# Side-chain replacements in a nanobody against a streptococcal beta-galactosidase subunit

The site considered here, on beta-galactosidase subunit beta from Streptococcus, mixes helical leucines with serines, glutamines and acidic residues, bordered by loops and a leucine-rich strand. Its chemical problem is how to cover nonpolar surface without leaving polar groups stripped of water and short of hydrogen-bond partners.

Target sequence: MIYDQLSELSNYQGLHPNLDLALEKLQEIDLTSLDLGRQDLDEDRVYLIVQENRLDKEIGPDFEVHRDYLDLHLLLEGKEIAKYGFGDREVTKIYTSETDFGLEKCERELDVVIDAEHFVIYFPGEAHRPNVHAGDGDTVKKCIVKVLVD

Starting nanobody: QVQLVESGGGLVQPGGSLRLSCAASGRGFVLLAINWVRQPPGKGLEWVSGINGFGTKTVYADSVEGRFTIIRDNDKKMVYLQMTSLKTEDTAVYYCAKDKKNKVDGGLDLDSEGQGTQVTVSS

The two are predicted to dock like this:
Amino acid sequence: MIYDQLSELSNYQGLHPNLDLALEKLQEIDLTSLDLGRQDLDEDRVYLIVQENRLDKEIGPDFEVHRDYLDLHLLLEGKEIAKYGFGDREVTKIYTSETDFGLEKCERELDVVIDAEHFVIYFPGEAHRPNVHAGDGDTVKKCIVKVLVD
Amino acid sequence: QVQLVESGGGLVQPGGSLRLSCAASGRGFVLLAINWVRQPPGKGLEWVSGINGFGTKTVYADSVEGRFTIIRDNDKKMVYLQMTSLKTEDTAVYYCAKDKKNKVDGGLDLDSEGQGTQVTVSS
């Protein structure tokens, strides 16, 4: 997991060619003008999803896991807590390749606060739970950039 | 929305130097391409220079290339225009602006919200 100030985002160039492409494309669009839903930046290799989400006040035990894509989370409006899960892990929903998605319980967790001045990257295999209520506002508008790690 | 405020203009002699500042407030500055444009007395807008969000791409109008340098500091949310070897034809009101398509190669489809900063090059 990478959690940093948005002003530091350029320091993360050179980690993966598809992430570099994503970061380049993000500098060529106006994120605030995008419609909700999926928009391709480079076919299935790099795409983004604009969402409006209600934040969870009652937090279930499950963490999301991806295997093929990394997630870059950018908040356009609002504030959320995102949880990073680690320690001993237990599968609660079997991973499916069609959706690049599974669920796990995690022994330990770390909370980060994400707003418009911060970003988070979750790499393949990392357990995470976004959209947690941060005590201020009930909704967020966010952009999730999906980057294929091949 | 990002807001942009220009400063640092003034009166300078030909051959002199001046540094303009563009202060940003709001979110998304690090991904936002910033352009300098100018309006000479009695003339339309003229694109001067642009810099991409990460500062890895800079572009200049032919009339200023080699004399002007565009610089960005994302930690301070600042863009600068370092001007050297100033000429009387550089006299204008200077604006920093974003392009509606977030480009750096110029175009007059720019959103300028500031009052600009006056640069006067005169002996």
């Amino acid at each position: 997991m990478i959690y940093d100030q948005l002003s530091e985002l350029s320091n993360y160039q050179g980690l993966h060619p598809n992430l570099d492409l994503a970061l380049e494309k993000l500098q060529e669009i106006d994120l605030t003008s995008l419609d909700l839903g999926r928009q391709d930046l480079d076919e299935d290799r790099v795409y983004l999803i604009v969402q409006e989400n209600r934040l969870d006040k009652e937090i279930g035990p499950d963490f999301e896991v991806h295997r093929d894509y990394l997630d870059l989370h950018l908040l356009l409006e609002g504030k959320e807590i995102a949880k990073y899960g680690f320690g001993d892990r237990e599968v609660t929903k079997i991973y499916t390749s069609e959706t690049d998605f599974g669920l796990e319980k995690c022994e330990r967790e770390l909370d980060v606060v994400i707003d418009a001045e911060h970003f988070v990257i979750y790499f393949p295999g990392e357990a995470h739970r976004p959209n947690v209520h941060a005590g201020d506002g009930d909704t967020v508008k966010k952009c999730i950039v999906k980057v294929l790690v091949d | 929305q990002v807001q942009l405020v220009e400063s640092g203009g003034g009166l300078v002699q030909p051959g002199g130097s001046l540094r303009l500042s563009c202060a940003a407030s709001g979110r998304g500055f690090v991904l936002l391409a910033i352009n300098w444009v100018r309006q000479p007395p009695g003339k339309g807008l003229e694109w001067v220079s642009g810099i991409n969000g990460f500062g890895t791409k800079t572009v200049y109008a032919d009339s200023v290339e080699g004399r002007f340098t565009i610089i960005r500091d994302n930690d301070k949310k600042m863009v600068y225009l370092q001007m050297t070897s100033l000429k009387t034809e550089d006299t204008a009101v200077y604006y920093c602006a974003k392009d509606k398509k977030n480009k750096v190669d110029g175009g007059l489809d720019l959103d300028s919200e500031g009052q600009g900063t006056q640069v006067t090059v005169s002996s």

Nothing was tested at the bench, so all structures and effects on binding are a model's predictions. Each step was compared with the parent sequence, meaning the best design up to that point. Residues are numbered sequentially along each chain, without an antibody numbering scheme.

## Step 1: Valine 30 to alanine

Changing the binder's valine 30 to alanine increased predicted affinity. Val30 had rested against the target's Leu6 and Ser7. Alanine kept only the Leu6 contact, while the binder's Asn74 came to lie against Ser7. A smaller side chain may have let the nanobody settle more comfortably on this helix. Ala30 was carried forward.

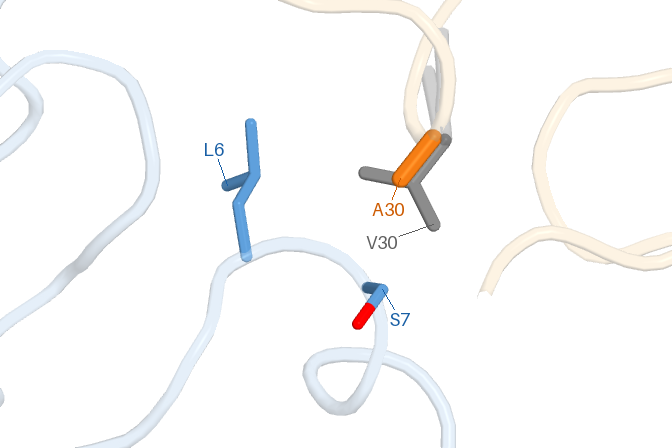
Valine 30 to alanine beside target Leu6 and Ser7, with the old side chain gray, the new one orange and target residues blue. In every panel, a dashed line is a polar contact in that particular model; some don't hold up in repeat predictions, and the text doesn't count them.

## Step 2: Asparagine 102 to serine

The replacement of asparagine 102 with serine brought a large predicted loss. Asn102 had hydrogen-bonded to the target backbone at Gln27 and Ile29 and leaned against Ile29. The variant could not be placed reliably on the target, perhaps because serine was too short to reach those backbone groups. Asn102 stayed.

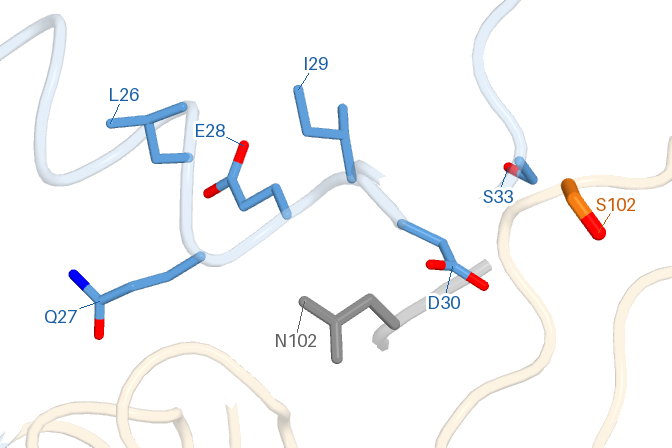
Asparagine 102 to serine, overlaid on the parent's pose near target Gln27, Glu28 and Ile29.

## Step 3: Glycine 28 to glutamate

Glycine 28 to glutamate was disfavored by the calculation. Glycine had only grazed the target's Leu6. Glutamate reached toward target Leu6, Leu31, Thr32, Leu75 and Leu76 without settling against any of them. A carboxylate among leucines probably lost hydration for little return, and the replacement was dropped.

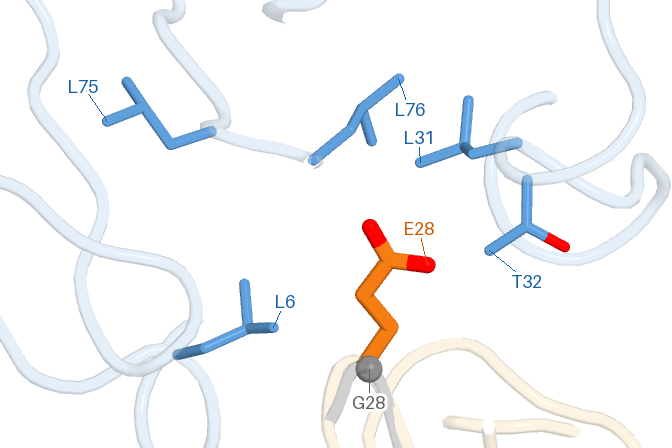
Glycine 28 to glutamate among target Leu6, Leu31, Thr32, Leu75 and Leu76.

## Step 4: Arginine 27 to serine

Arginine 27 to serine gave a predicted gain. Arginine had lain against the target's Ala116, whereas serine only skimmed target Leu76, Ala116 and Glu117. These lighter contacts did not explain the gain, although confining a long, flexible side chain may have carried a cost. Ser27 joined Ala30 in the parent sequence.

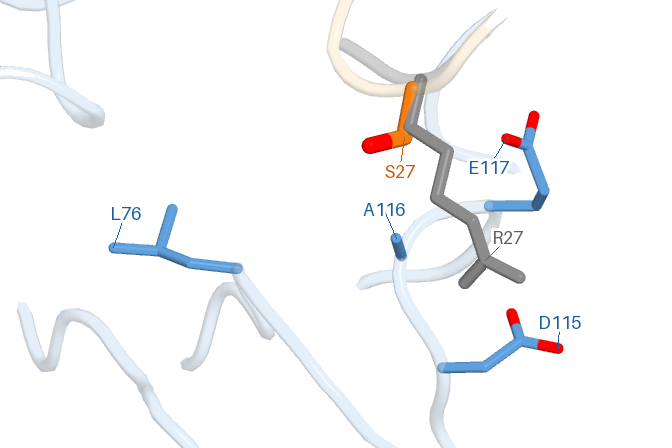
Arginine 27 to serine near target Leu76, Asp115, Ala116 and Glu117.

## Step 5: Alanine 30 to valine

When alanine 30 was changed back to valine, predicted affinity decreased. Valine again touched both Leu6 and Ser7 of the target, and a salt bridge appeared between binder Lys98 and target Asp30. The added contacts evidently did not amount to a better fit. This agreed with the first step, now in the presence of Ser27, and Ala30 was retained.

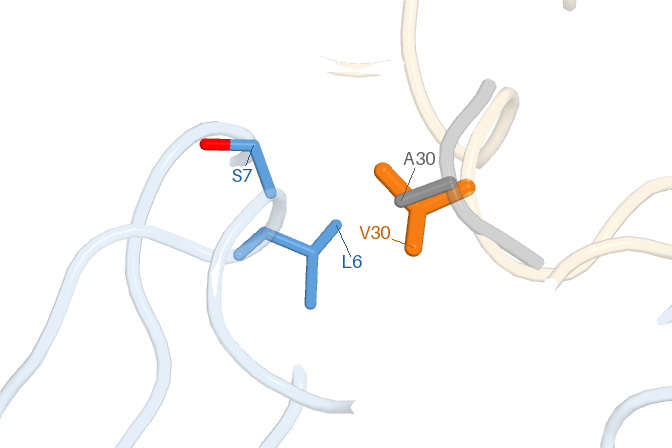
Alanine 30 to valine beside target Leu6 and Ser7.

## Step 6: Lysine 103 to asparagine

Lysine 103 to asparagine left predicted affinity essentially unchanged. Lysine had made only glancing contact with the target's Glu28, and asparagine found no lasting partner. Opposite charges near each other often contribute little when water surrounds them, which may have been the case here. The parent sequence was kept.

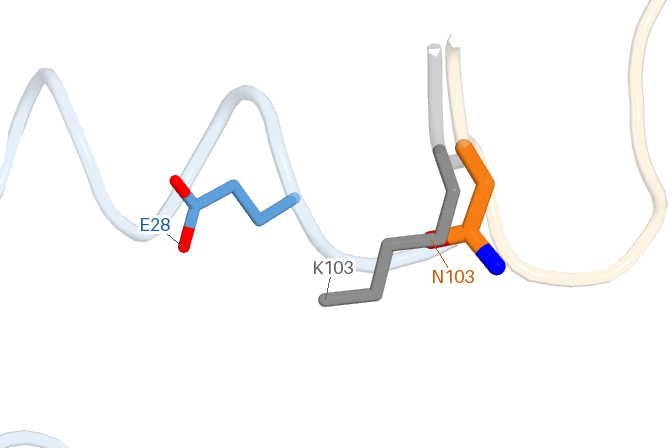
Lysine 103 to asparagine near target Glu28.

## Step 7: Leucine 31 to phenylalanine

With the binder's leucine 31 changed to phenylalanine, predicted affinity was far lower. The leucine had nestled against Leu26 on a target helix, but the variant had no dependable binding orientation. Both side chains are hydrophobic, so the likely difficulty was fitting a wider, rigid ring into the same space. Leucine was kept.

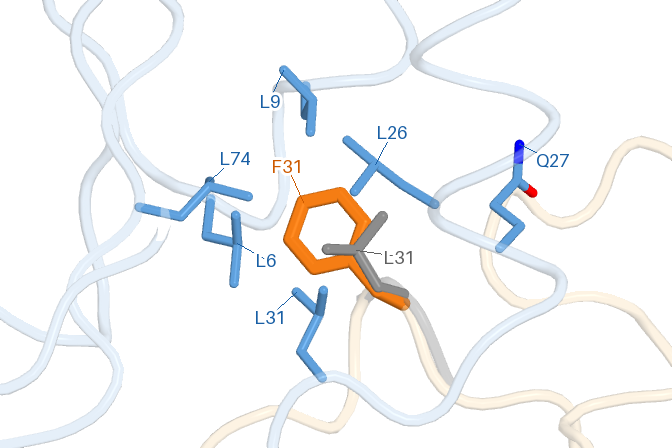
Leucine 31 to phenylalanine, overlaid on the parent's pose among target Leu6, Leu9, Leu26 and Leu74.

## Step 8: Leucine 31 to valine

Changing the binder's leucine 31 to valine was strongly disfavored by the calculation. Where leucine had met the target's Leu26, the valine variant yielded no trustworthy arrangement. Valine is shorter and branches closer to the backbone, so it may have left a gap. With phenylalanine also disfavored, the position appeared to depend on shape as well as hydrophobicity, and leucine remained.

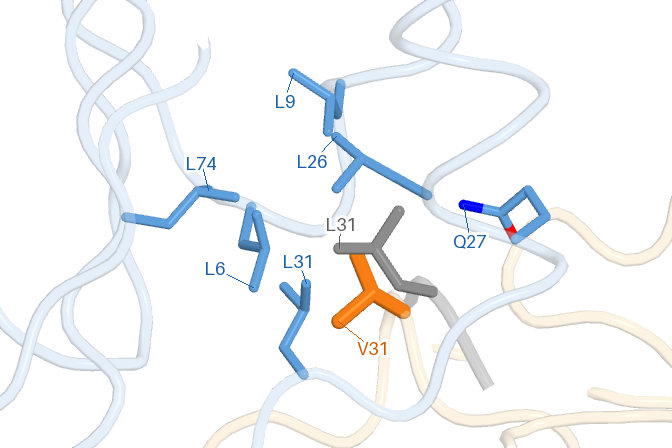
Leucine 31 to valine among target Leu6, Leu9, Leu26 and Leu74.

## Step 9: Phenylalanine 54 to arginine and lysine 101 to leucine

Together, phenylalanine 54 to arginine and lysine 101 to leucine produced a large predicted loss. Phe54 had covered the target's Leu9, Ser10, Gln13, Leu23 and Gln27, with a backbone hydrogen bond to Gln27. Lys101 had merely brushed target Glu28 and Ile29. The variant's placement was uncertain. Exchanging a well-seated ring for a charge was a plausible cause, but this step could not separate the replacements. Neither was adopted.

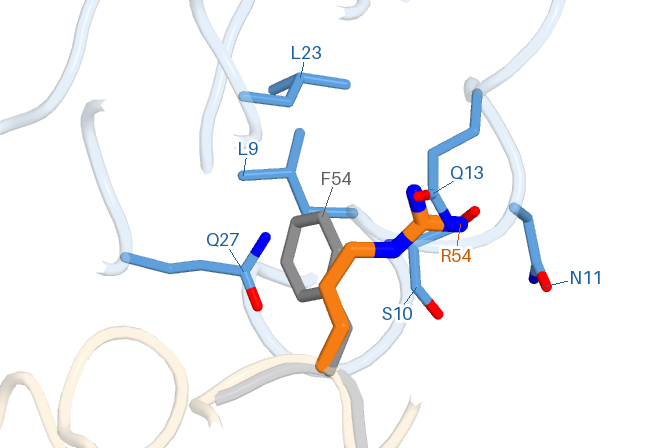
Phenylalanine 54 to arginine, overlaid on the parent's pose near target Leu9, Ser10, Gln13, Leu23 and Gln27.

## Step 10: Asparagine 102 to leucine

Asparagine 102 to leucine sharply decreased predicted affinity. The hydrogen bonds to the target backbone at Gln27 and Ile29 disappeared, and leucine held no stable contact. Elsewhere, binder Ser27 met target Ala116, binder Leu31 met target Leu9, and binder Lys57 formed a salt bridge with target Glu24, but these did not compensate.

Leucine has roughly asparagine's size without its polarity, while serine has polarity without its reach. The position therefore seemed to need both, and Asn102 was retained.

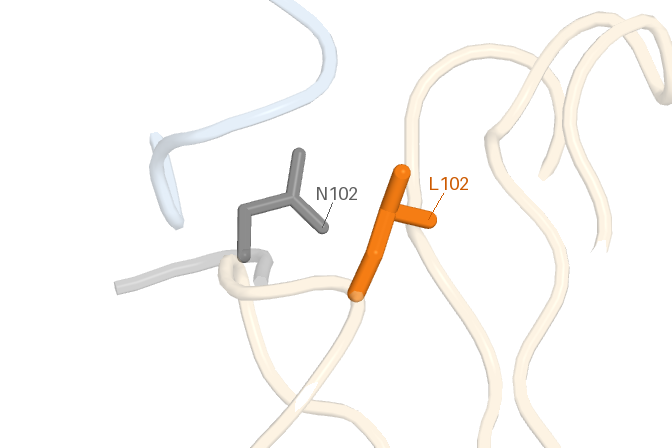
Asparagine 102 to leucine, with the parent overlaid on the variant's pose and no target residue near enough to draw.

## Step 11: Glycine 53 to leucine

Glycine 53 to leucine was expected to hurt binding severely. The backbone of Gly53 had hydrogen-bonded to the target's Gln27, and no convincing complex emerged with leucine. Such a close approach may have left no room for a bulky side chain, or the loop may have needed backbone angles that suit glycine. Gly53 stayed.

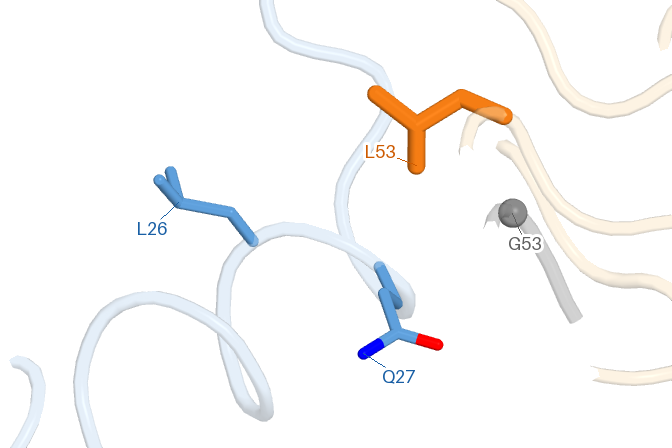
Glycine 53 to leucine beside target Leu26 and Gln27.

## Step 12: Phenylalanine 54 to serine

After the change of phenylalanine 54 to serine, predicted affinity was much lower. The ring had spanned the target helices bearing Leu9 and Leu23, and without it the nanobody could not be positioned with confidence. A small hydroxyl side chain presumably could not cover that surface. Unlike step 9, this replacement isolated the importance of Phe54, which was kept.

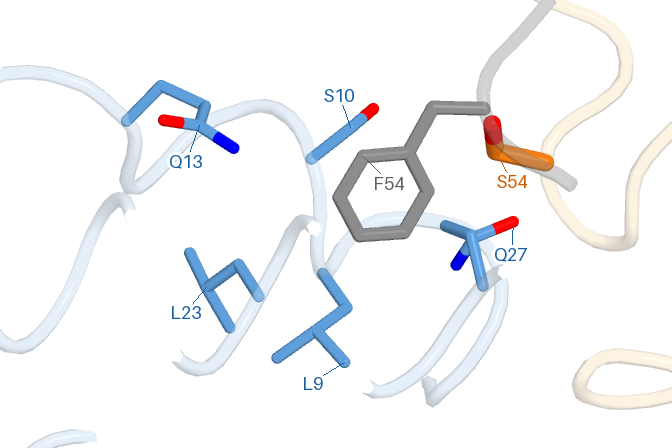
Phenylalanine 54 to serine near target Leu9, Ser10, Gln13, Leu23 and Gln27.

## Step 13: Lysine 103 to arginine

Lysine 103 to arginine made no appreciable difference to predicted affinity. The faint contact with target Glu28 was lost. Elsewhere, binder Ser27 settled against target Ala116, and binder Asp111 approached the similarly charged target Asp30. Position 103 again appeared tolerant, and the parent sequence stood.

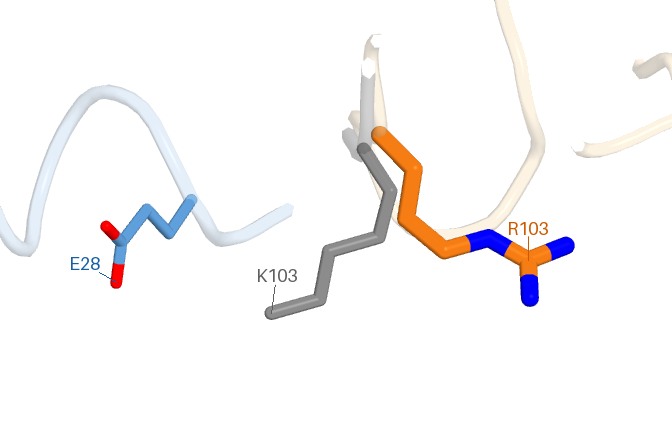
Lysine 103 to arginine near target Glu28.

## Step 14: Asparagine 52 to serine and leucine 110 to phenylalanine

The pairing of asparagine 52 to serine with leucine 110 to phenylalanine was about neutral in the calculation. Asn52 had hydrogen-bonded to the target's Gln27, which serine scarcely reached, and neither residue at position 110 engaged the target consistently. The salt bridge from binder Lys98 to target Asp30 reappeared. The lost hydrogen bond was perhaps worth little, or was offset by other changes. Neither replacement was carried forward.

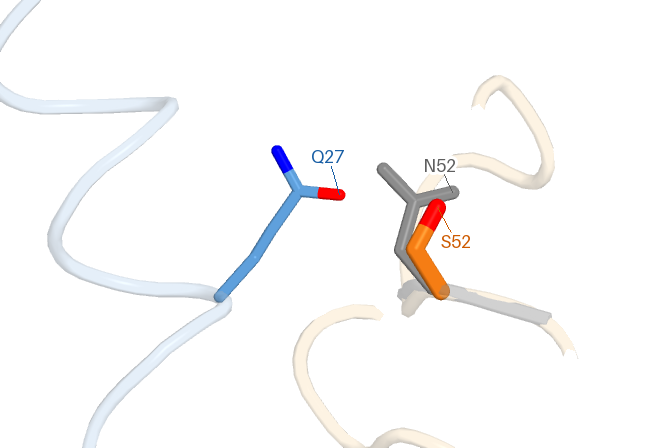
Asparagine 52 to serine beside target Gln27.

## Step 15: Glycine 28 to histidine and lysine 103 to asparagine

Combining glycine 28 to histidine with lysine 103 to asparagine increased predicted affinity. Where glycine had hardly reached target Leu6, histidine lay against target Leu6 and Leu76 and hydrogen-bonded to the backbone of Leu75. Asn103 gave up lysine's slight contact with target Glu28, and binder Lys98 paired with target Asp30.

Because Asn103 alone had been neutral in the same parent sequence, His28 was the likely source of the gain. Unlike glutamate, its largely uncharged ring could plausibly cover leucines while satisfying a backbone group on the strand. Both replacements were kept.

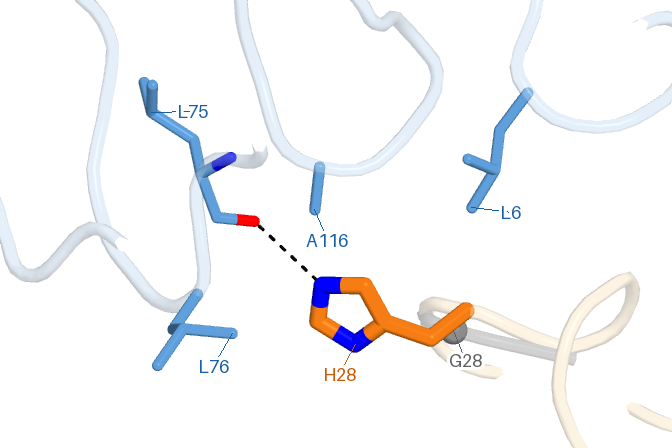
Glycine 28 to histidine among target Leu6, Leu75, Leu76 and Ala116.

## The resulting nanobody

Best sequence overall: QVQLVESGGGLVQPGGSLRLSCAASGSHFALLAINWVRQPPGKGLEWVSGINGFGTKTVYADSVEGRFTIIRDNDKKMVYLQMTSLKTEDTAVYYCAKDKKNNVDGGLDLDSEGQGTQVTVSS

This design differed from the start by Ser27, His28, Ala30 and Asn103. Its predicted affinity was far higher, although the modelled interface was only moderately confident.

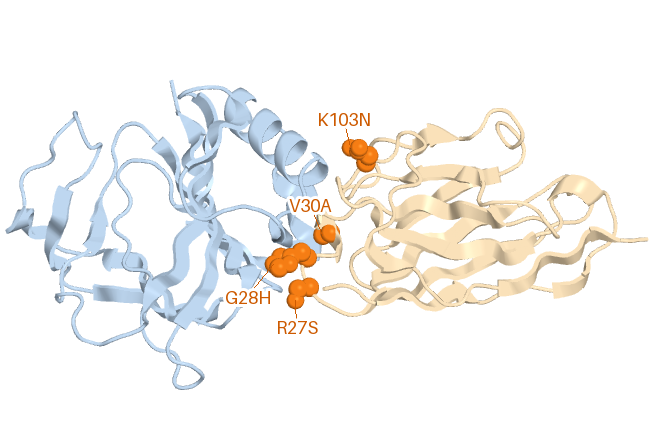
The final complex, with the target pale blue, the binder pale orange and side chains that differ from the start as orange spheres.

## What this target wants from a binder

The predictions favored closely fitted hydrophobic side chains on the target's helices: an aromatic ring at binder position 54, against target Leu9 and Leu23, and leucine at binder position 31, against target Leu26. Beside these, they favored glycine at 53 for a close approach to target Gln27, and asparagine at 102 to reach the target backbone at Gln27 and Ile29. Every variant that altered these positions suffered a large predicted loss.

In the binder's first loop, the calculation preferred the small serine at 27 and alanine at 30, and apparently a ring capable of hydrogen bonding at 28. Position 103 tolerated the polar residues tried. The salt bridge from binder Lys98 to target Asp30 was a poor guide, since it accompanied favored, neutral and disfavored variants alike.

On these predictions, the binder features to avoid were a negative charge at 28, extra bulk at 27, 30 or 53, a larger or smaller hydrophobe at 31, a polar substitute for the ring at 54, and a side chain at 102 unable to hydrogen-bond to the target backbone.